The target is a response regulator receiver domain-containing protein from Bacteroidota.

Target sequence: MKKVLLIEDDAPLCLLLEKILKNTCEIFIINDGMEAWSWLTDGNTPDLIISDLKLPNLDGIELLENLSNSGLFTNIPVIVLSGYEDGSKRRRCLELGAFTYLLKPFDPQSLVTEVDRALAFRKENLLVN

Starting binder sequence: QSEEERFEEMIEAIYRVYLRTKDLEELRKAMKDRLREYGLDSPYQRFFEDLLDDDEFGDDDVEDLIAMLRFVVRLLNRARRRQ

Here is the predicted structure of the unmutated complex.
């Protein structure tokens, strides 16, 4: 089963996402953006990252900046979750290489669909490399 | 009575059924009846109904269910206030 890093500090949302995705992937949860960055730089490689924008210590845009600046993570898709529509933040995330940007509240089936799409993208890129 | 207060009362009523009976089938019935009555957003209604019908759903999952339901209600209310 594919491994997904979920970077989210809201416990009920973590529970919800685990239940929505239980048949899709295995989820590893980190509640802090800096801790997530450290986990990635320690050599852990998920198949997908799902990240909230609002995170303690290193926010989701800063995380995307770090990922985009590192050649080690260019093939790992990132799905961004956001609580409010903000065209400039959405545009910035996509410019930094986010696979997609989802607004809360999201349709549970739409989330499953986007995760499946991102995992398929990851698999295709690994075969080329 | 605000919409948020109505949803919190619904959630608390569902949880009270479980606390009183300690019976998952009574919880399932109460949840399904009240979700249908209040017209929770169709994708989330289906999600919670599917979760309740899962063979692996047990007593240990009840508090998580309530927390998720409360969170979803708060998200929906927040989105409505922005429109």
């Amino acid at each position: 089963m594919k491994k997904v890093l979920l970077i989210e500090d809201d416990a009920p949302l973590c529970l919800l996402l685990e239940k929505i995705l239980k048949n899709t992937c295995e989820i590893f949860i980190i509640n802090d953006g800096m801790e997530a960055w450290s986990w990635l730089t320690d050599g852990n490689t998920p198949d997908l990252i799902i990240s909230d924008l609002k995170l303690p210590n290193l926010d989701g845009i800063e995380l995307l900046e770090n990922l985009s600046n590192s050649g080690l993570f260019t093939n790992i898709p990132v799905i961004v979750l956001s609580g409010y529509e903000d065209g400039s933040k959405r545009r910035r995330c996509l410019e930094l290489g986010a696979f997609t940007y989802l607004l809360k509240p999201f349709d549970p089936q739409s989330l499953v669909t986007e995760v499946d799409r991102a995992l398929a993208f990851r698999k295709e890129n690994l075969l080329v490399n | 009575q605000s919409e948020e207060e109505r949803f919190e009362e619904m959630i608390e009523a569902i949880y009270r059924v479980y606390l009183r009976t300690k019976d998952l089938e009574e919880l399932r019935k109460a949840m399904k009846d009240r979700l249908r009555e209040y017209g929770l957003d169709s994708p989330y209604q289906r999600f919670f109904e599917d979760l309740l019908d899962d063979d692996e759903f047990g007593d240990d999952d009840v508090e998580d269910l309530i927390a998720m339901l409360r969170f979803v209600v708060r998200l929906l209310n927040r989105a409505r206030r922005r429109q």

Every structure and every change in binding described here is computed, and none has been measured.

What happens when the starting binder takes the substitution Met68Phe, in its fourth helix?

Prediction: The modelled interface deteriorates sharply. Met68 lies against Leu15, Leu16 and Lys19 of the target, whereas Phe68 cannot be placed with any confidence. A plausible reading is that a broad, rigid ring does not fit where methionine does. The starting design remains the reference, the best so far and the basis for the next design.

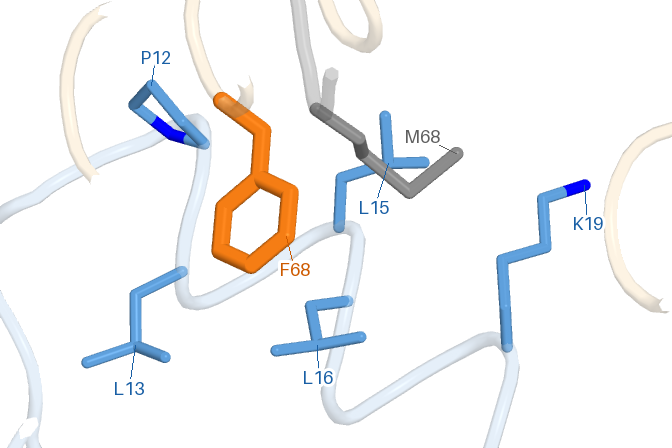
Close-up of Met68Phe, with the old side chain in gray, the new one in orange, and target residues Pro12, Leu13, Leu15, Leu16 and Lys19 in blue. These views use one predicted model apiece and draw its polar contacts as dashes; a bond that most other predictions lack is treated as absent in the text.

How does Pro43Gly, in the binder's third helix, compare?

Prediction: It ranks higher. Pro43 rests against the target's Asp107, while Gly43 only grazes Asp107 and Pro108. Elsewhere, binder Asp61 gains a salt bridge to target Lys19. Exchanging a rigid proline for glycine may let the helix settle differently against the target, though that is an inference. This design becomes the reference.

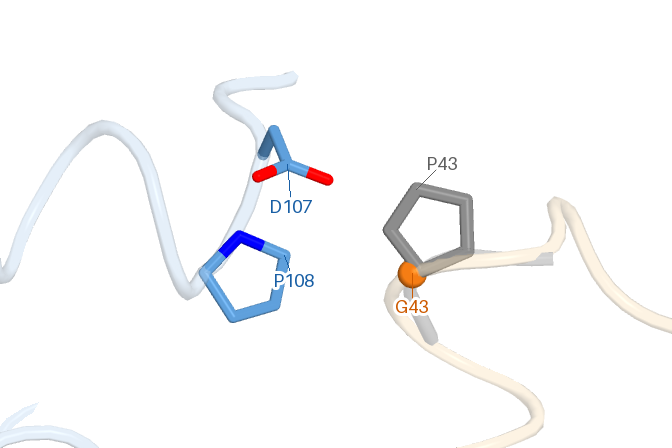
Close-up of Pro43Gly with target residues Asp107 and Pro108.

What does Leu76Ile do in the fourth helix?

Prediction: It is neutral. Both isomers lie against the target's Pro105, so this contact seems to accept either hydrophobic shape. Binder Arg82 also comes to rest on target Tyr84, with no evident benefit. Leu76 stays.

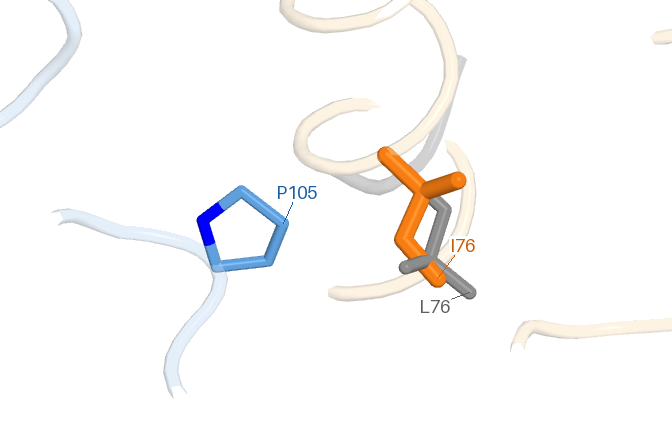
Close-up of Leu76Ile with target residue Pro105.

Back in the third helix, what comes of Leu51Gln?

Prediction: The ranking is essentially unchanged. Leu51 touched the target's Lys19 in the starting design but has no lasting contact in the current reference, and the polar Gln51 merely brushes that lysine. The salt bridge from binder Asp61 to Lys19 disappears at no apparent cost, which cautions against crediting it for the gain with Gly43. The reference keeps Leu51.

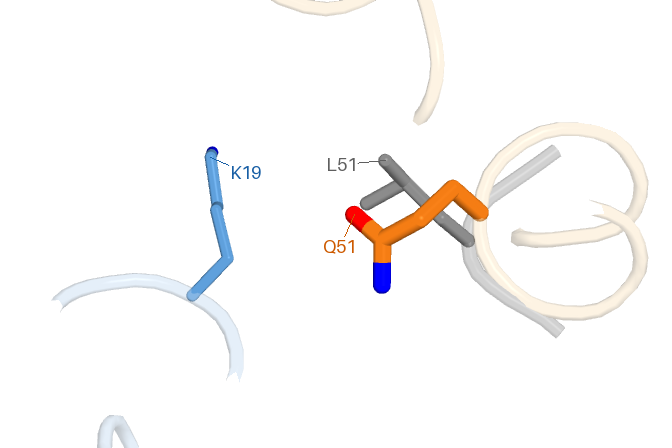
Close-up of Leu51Gln with target residue Lys19.

What is the effect of Asp54Gly, in a loop of the binder?

Prediction: The design is level with the reference. Asp54 forms a salt bridge with the target's Lys22, and glycine leaves no persistent contact there. Charge pairs exposed to water often contribute little, because each partner is already well solvated, and that may be the case here. Asp54 is retained.

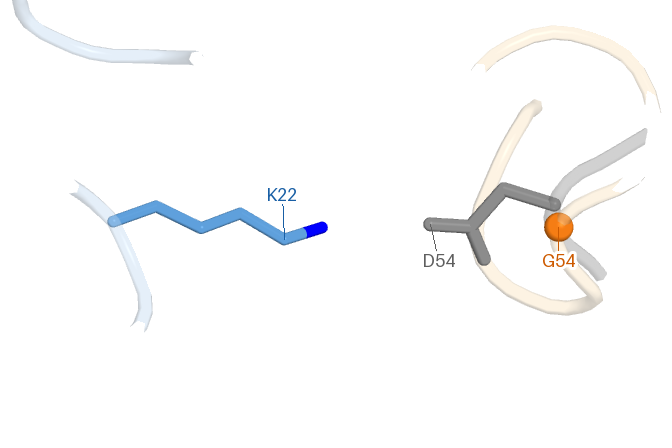
Close-up of Asp54Gly with target residue Lys22.

How does the binder fare with Ala67Ile, in the fourth helix?

Prediction: The modelled interface improves. Alanine's methyl group scarcely reaches the target's Pro12 and Leu15, while isoleucine sits firmly against both. The larger side chain probably covers nonpolar surface that alanine left open. Ile67 joins Gly43 in the new reference.

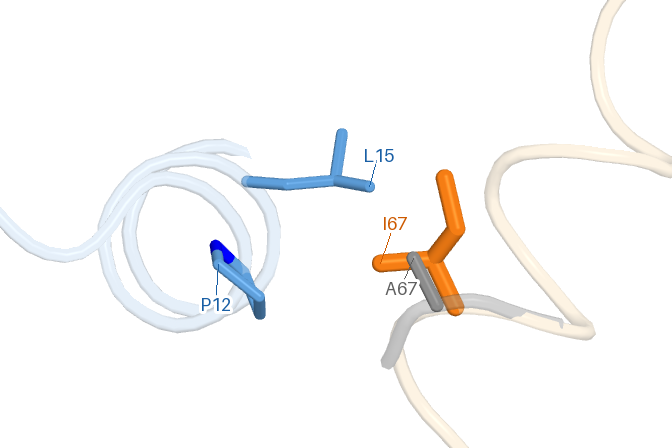
Close-up of Ala67Ile with target residues Pro12 and Leu15.

And Arg81Gln, near the end of the same helix?

Prediction: This substitution is neutral. Neither arginine nor glutamine keeps up any contact with the target, so the positive charge removed appears to have little part in the interface. The reference is unchanged.

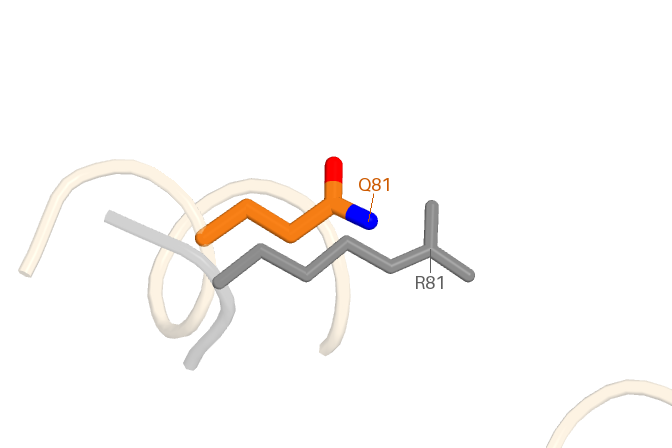
Close-up of Arg81Gln, with no target residue near enough to be drawn.

What follows from Phe47Trp, in the third helix?

Prediction: The design is inferior by the score. Phe47 nestles against Leu16, Lys19 and Ile20 of the target, and tryptophan keeps those partners while also reaching Pro108. The contacts do not explain the decline, and touching more of the target is evidently no guarantee of a higher rank. The reference keeps Phe47.

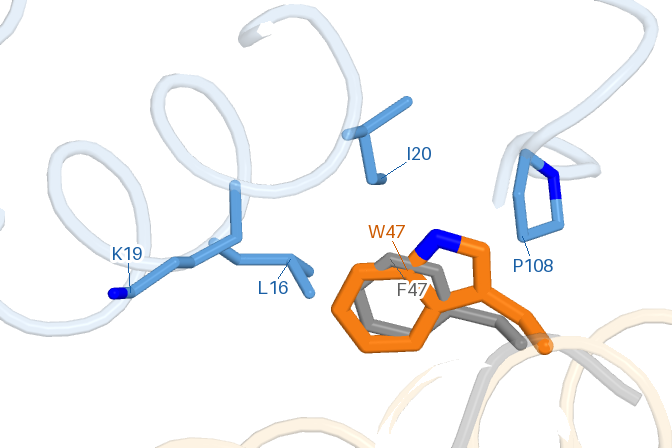
Close-up of Phe47Trp with target residues Leu16, Lys19, Ile20 and Pro108.

Where does Val72Ala, in the fourth helix, leave the design?

Prediction: It ranks lower. Val72 meets the target's Leu16, and the shorter alanine loses that contact. Binder Phe47 picks up target Pro108, but this does not make up the difference. Trimming the valine likely leaves a gap beside a leucine that several binder side chains surround. Val72 stays.

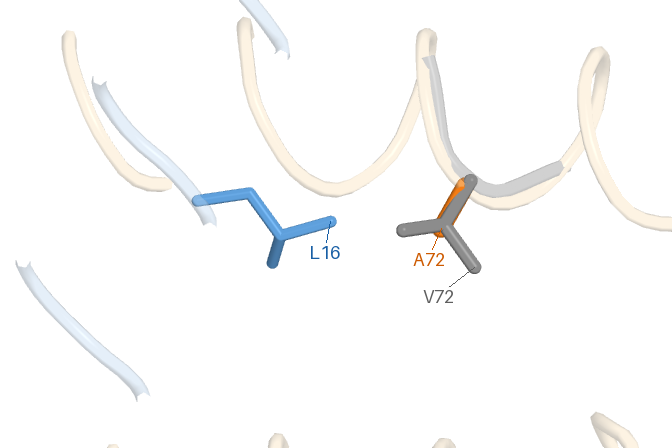
Close-up of Val72Ala with target residue Leu16.

What about Met68Leu?

Prediction: The modelled interface holds steady. Leucine preserves methionine's contacts with the target's Leu15 and Leu16 but gives up the one with Lys19. This suggests that covering the leucines is the main job of position 68, and that an aliphatic side chain of similar size can do it where phenylalanine could not. Met68 remains in the reference.

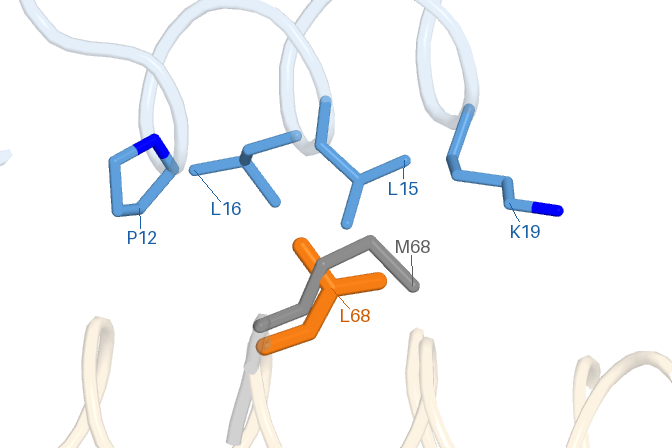
Close-up of Met68Leu with target residues Pro12, Leu15, Leu16 and Lys19.

What do we get from Phe47Trp/Leu51Tyr, a turn apart on the third helix?

Prediction: The pair is superior by the score. Trp47 again adds the target's Pro108 to the Leu16, Lys19 and Ile20 that phenylalanine covered. Tyr51 lightly touches Lys19, where leucine had no lasting contact, and binder Asp64 now leans against that lysine too.

Trp47 alone ranked lower against this same reference, so adding Tyr51 reverses the outcome. The tyrosine may help seat the tryptophan or enclose the lysine's long side chain. Without a design carrying only Leu51Tyr, however, we cannot tell whether the two cooperate or the tyrosine outweighs a cost of the tryptophan. Both enter the reference.

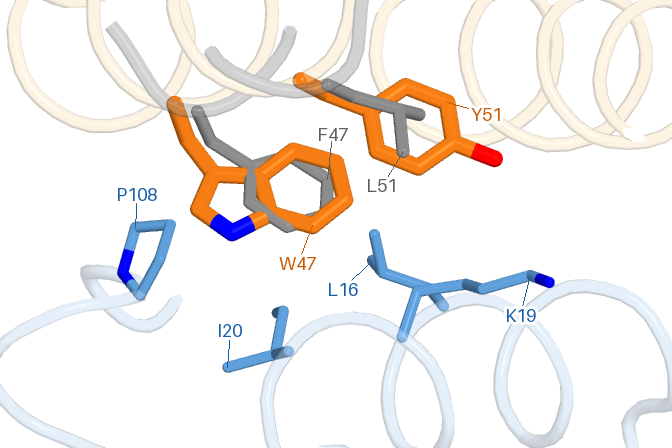
Close-up of Phe47Trp/Leu51Tyr with target residues Leu16, Lys19, Ile20 and Pro108.

On this background, how does Met68Ile perform?

Prediction: It ranks about the same. Isoleucine meets the target's Leu15, Leu16 and Lys19 just as methionine does, and binder Tyr51 settles more fully against Lys19. Methionine, leucine and isoleucine thus all appear to suit this site, which points to size and aliphatic character as the requirement. Met68 is kept.

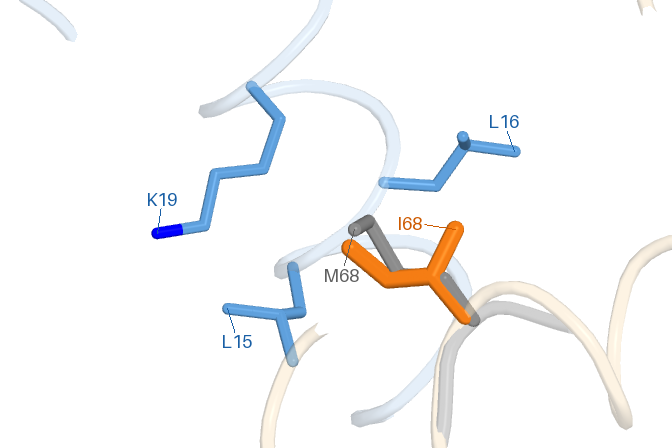
Close-up of Met68Ile with target residues Leu15, Leu16 and Lys19.

What does Leu19Arg, in the binder's first helix, change?

Prediction: It is neutral. Position 19 of the binder has no stable contact with the target as either leucine or arginine. Even a switch from hydrophobic to charged makes little difference, presumably because it happens away from the interface. The substitution is not carried forward.

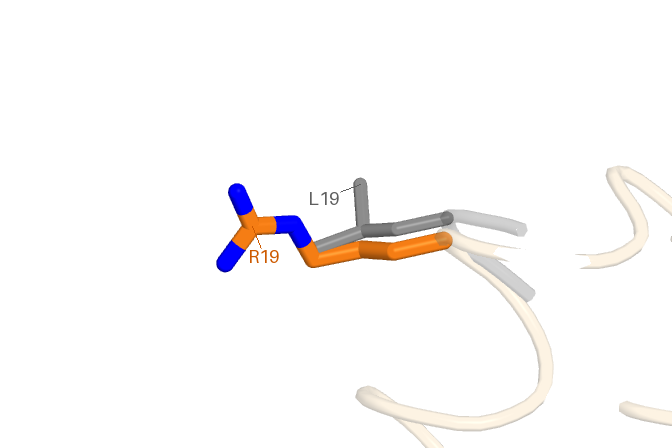
Close-up of Leu19Arg, with no target residue near enough to be drawn.

How does Ile67Gln/Ala79Ile, with both sites in the fourth helix, turn out?

Prediction: The pair is strongly deleterious. Gln67 still reaches the target's Leu15 but loses the contact that isoleucine made with Pro12. Ile79 lies against target Pro105, as alanine did, and binder Arg82 gains a contact with target Tyr84. A polar amide may be a poor cover for Pro12 and Leu15, or the bulkier residue at 79 may crowd Pro105. The substitutions come together, so neither can be singled out, and the reference takes neither.

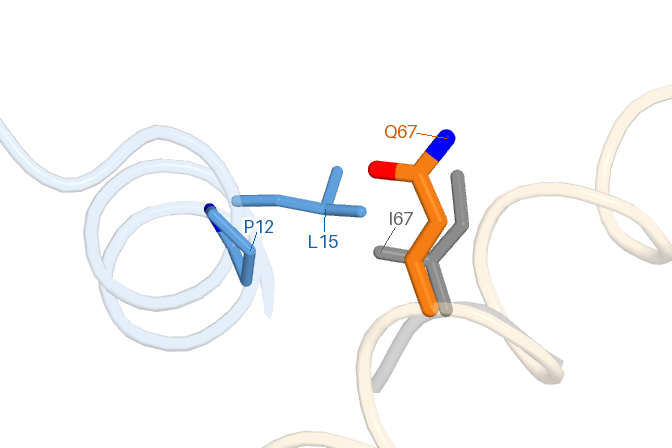
Close-up of Ile67Gln with target residues Pro12 and Leu15.

What is the result of Tyr44Thr, in the third helix?

Prediction: The design ranks far lower. Tyr44 lies against the target's Leu16 and Pro108 and forms a hydrogen bond to the backbone of its Phe106. Threonine makes only glancing contact with Phe106, Asp107 and Pro108, and although it too has a hydroxyl, the hydrogen bond is gone.

The effects spread: binder Val72 loses target Leu16, and binder Asp41 comes close to the like-charged Asp107 of the target. The tyrosine therefore seems to act as an anchor, its ring supplying both nonpolar contact and the reach to position a hydrogen bond. Tyr44 stays.

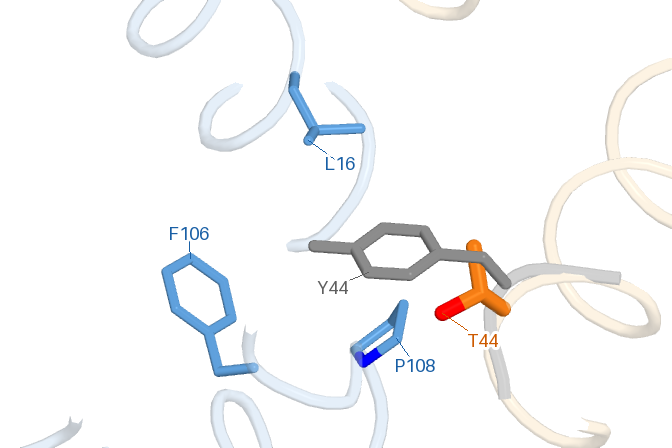
Close-up of Tyr44Thr with target residues Leu16, Phe106 and Pro108.

What happens with Ile67Arg?

Prediction: The modelled interface deteriorates. Isoleucine's close fit against the target's Pro12 and Leu15 gives way to faint contacts with Ala11, Pro12 and Leu15. Arginine is long, but its flexible chain and charged tip probably suit this nonpolar patch poorly. Together with the gain over alanine, this suggests that position 67 needs hydrophobic bulk. Ile67 is retained.

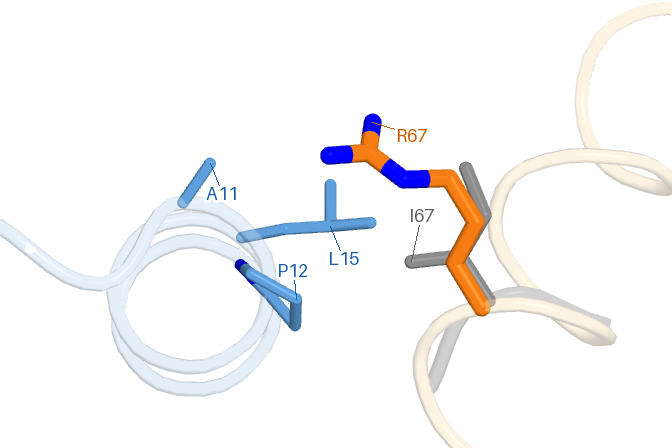
Close-up of Ile67Arg with target residues Ala11, Pro12 and Leu15.

The best design overall is the standing reference, Pro43Gly/Phe47Trp/Leu51Tyr/Ala67Ile. It ranks far higher than the starting design, and its interface is predicted with confidence.

Final binder sequence: QSEEERFEEMIEAIYRVYLRTKDLEELRKAMKDRLREYGLDSGYQRWFEDYLDDDEFGDDDVEDLIIMLRFVVRLLNRARRRQ

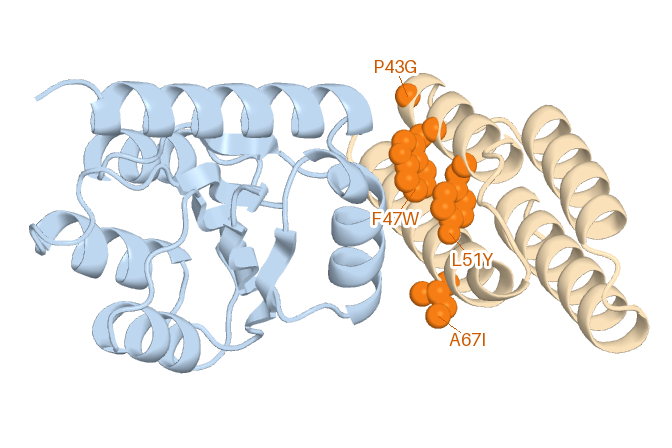
The whole final complex, with the target in pale blue, the binder in pale orange, and the side chains that differ from the start as orange spheres.

What, then, does this target want from a binder?

The predictions favor close nonpolar coverage of the target's Pro12, Leu13, Leu15, Leu16 and Ile20, along with its Pro105 and Pro108, supplied by the binder's third and fourth helices. In the third helix they favor tyrosine at 44, with its hydrogen bond to the backbone of target Phe106, and glycine over proline at 43. An aromatic ring occupies 47, where tryptophan comes out ahead only when accompanied by Tyr51.

In the fourth helix they favor isoleucine at 67, a medium-sized aliphatic side chain at 68, and valine over alanine at 72. Binder Phe71 covers target Pro12, Leu13 and Leu16, while binder Leu75, Leu76 and Ala79 meet target Pro105. Isoleucine serves equally well at 76, but positions 71 and 75 are untested.

Salt bridges appear to matter less. Those from binder Asp54 to target Lys22 and from binder Asp61 to target Lys19 can each be lost without a predicted penalty, although the final design's bridge from Asp64 to Lys19 is untested. Binder positions 19 and 81, away from the target, tolerate the changes tried. The predictions weigh against phenylalanine at 68, shrinking the side chain at 44 or 72, arginine at 67, tryptophan at 47 on its own, and the combination of glutamine at 67 with isoleucine at 79.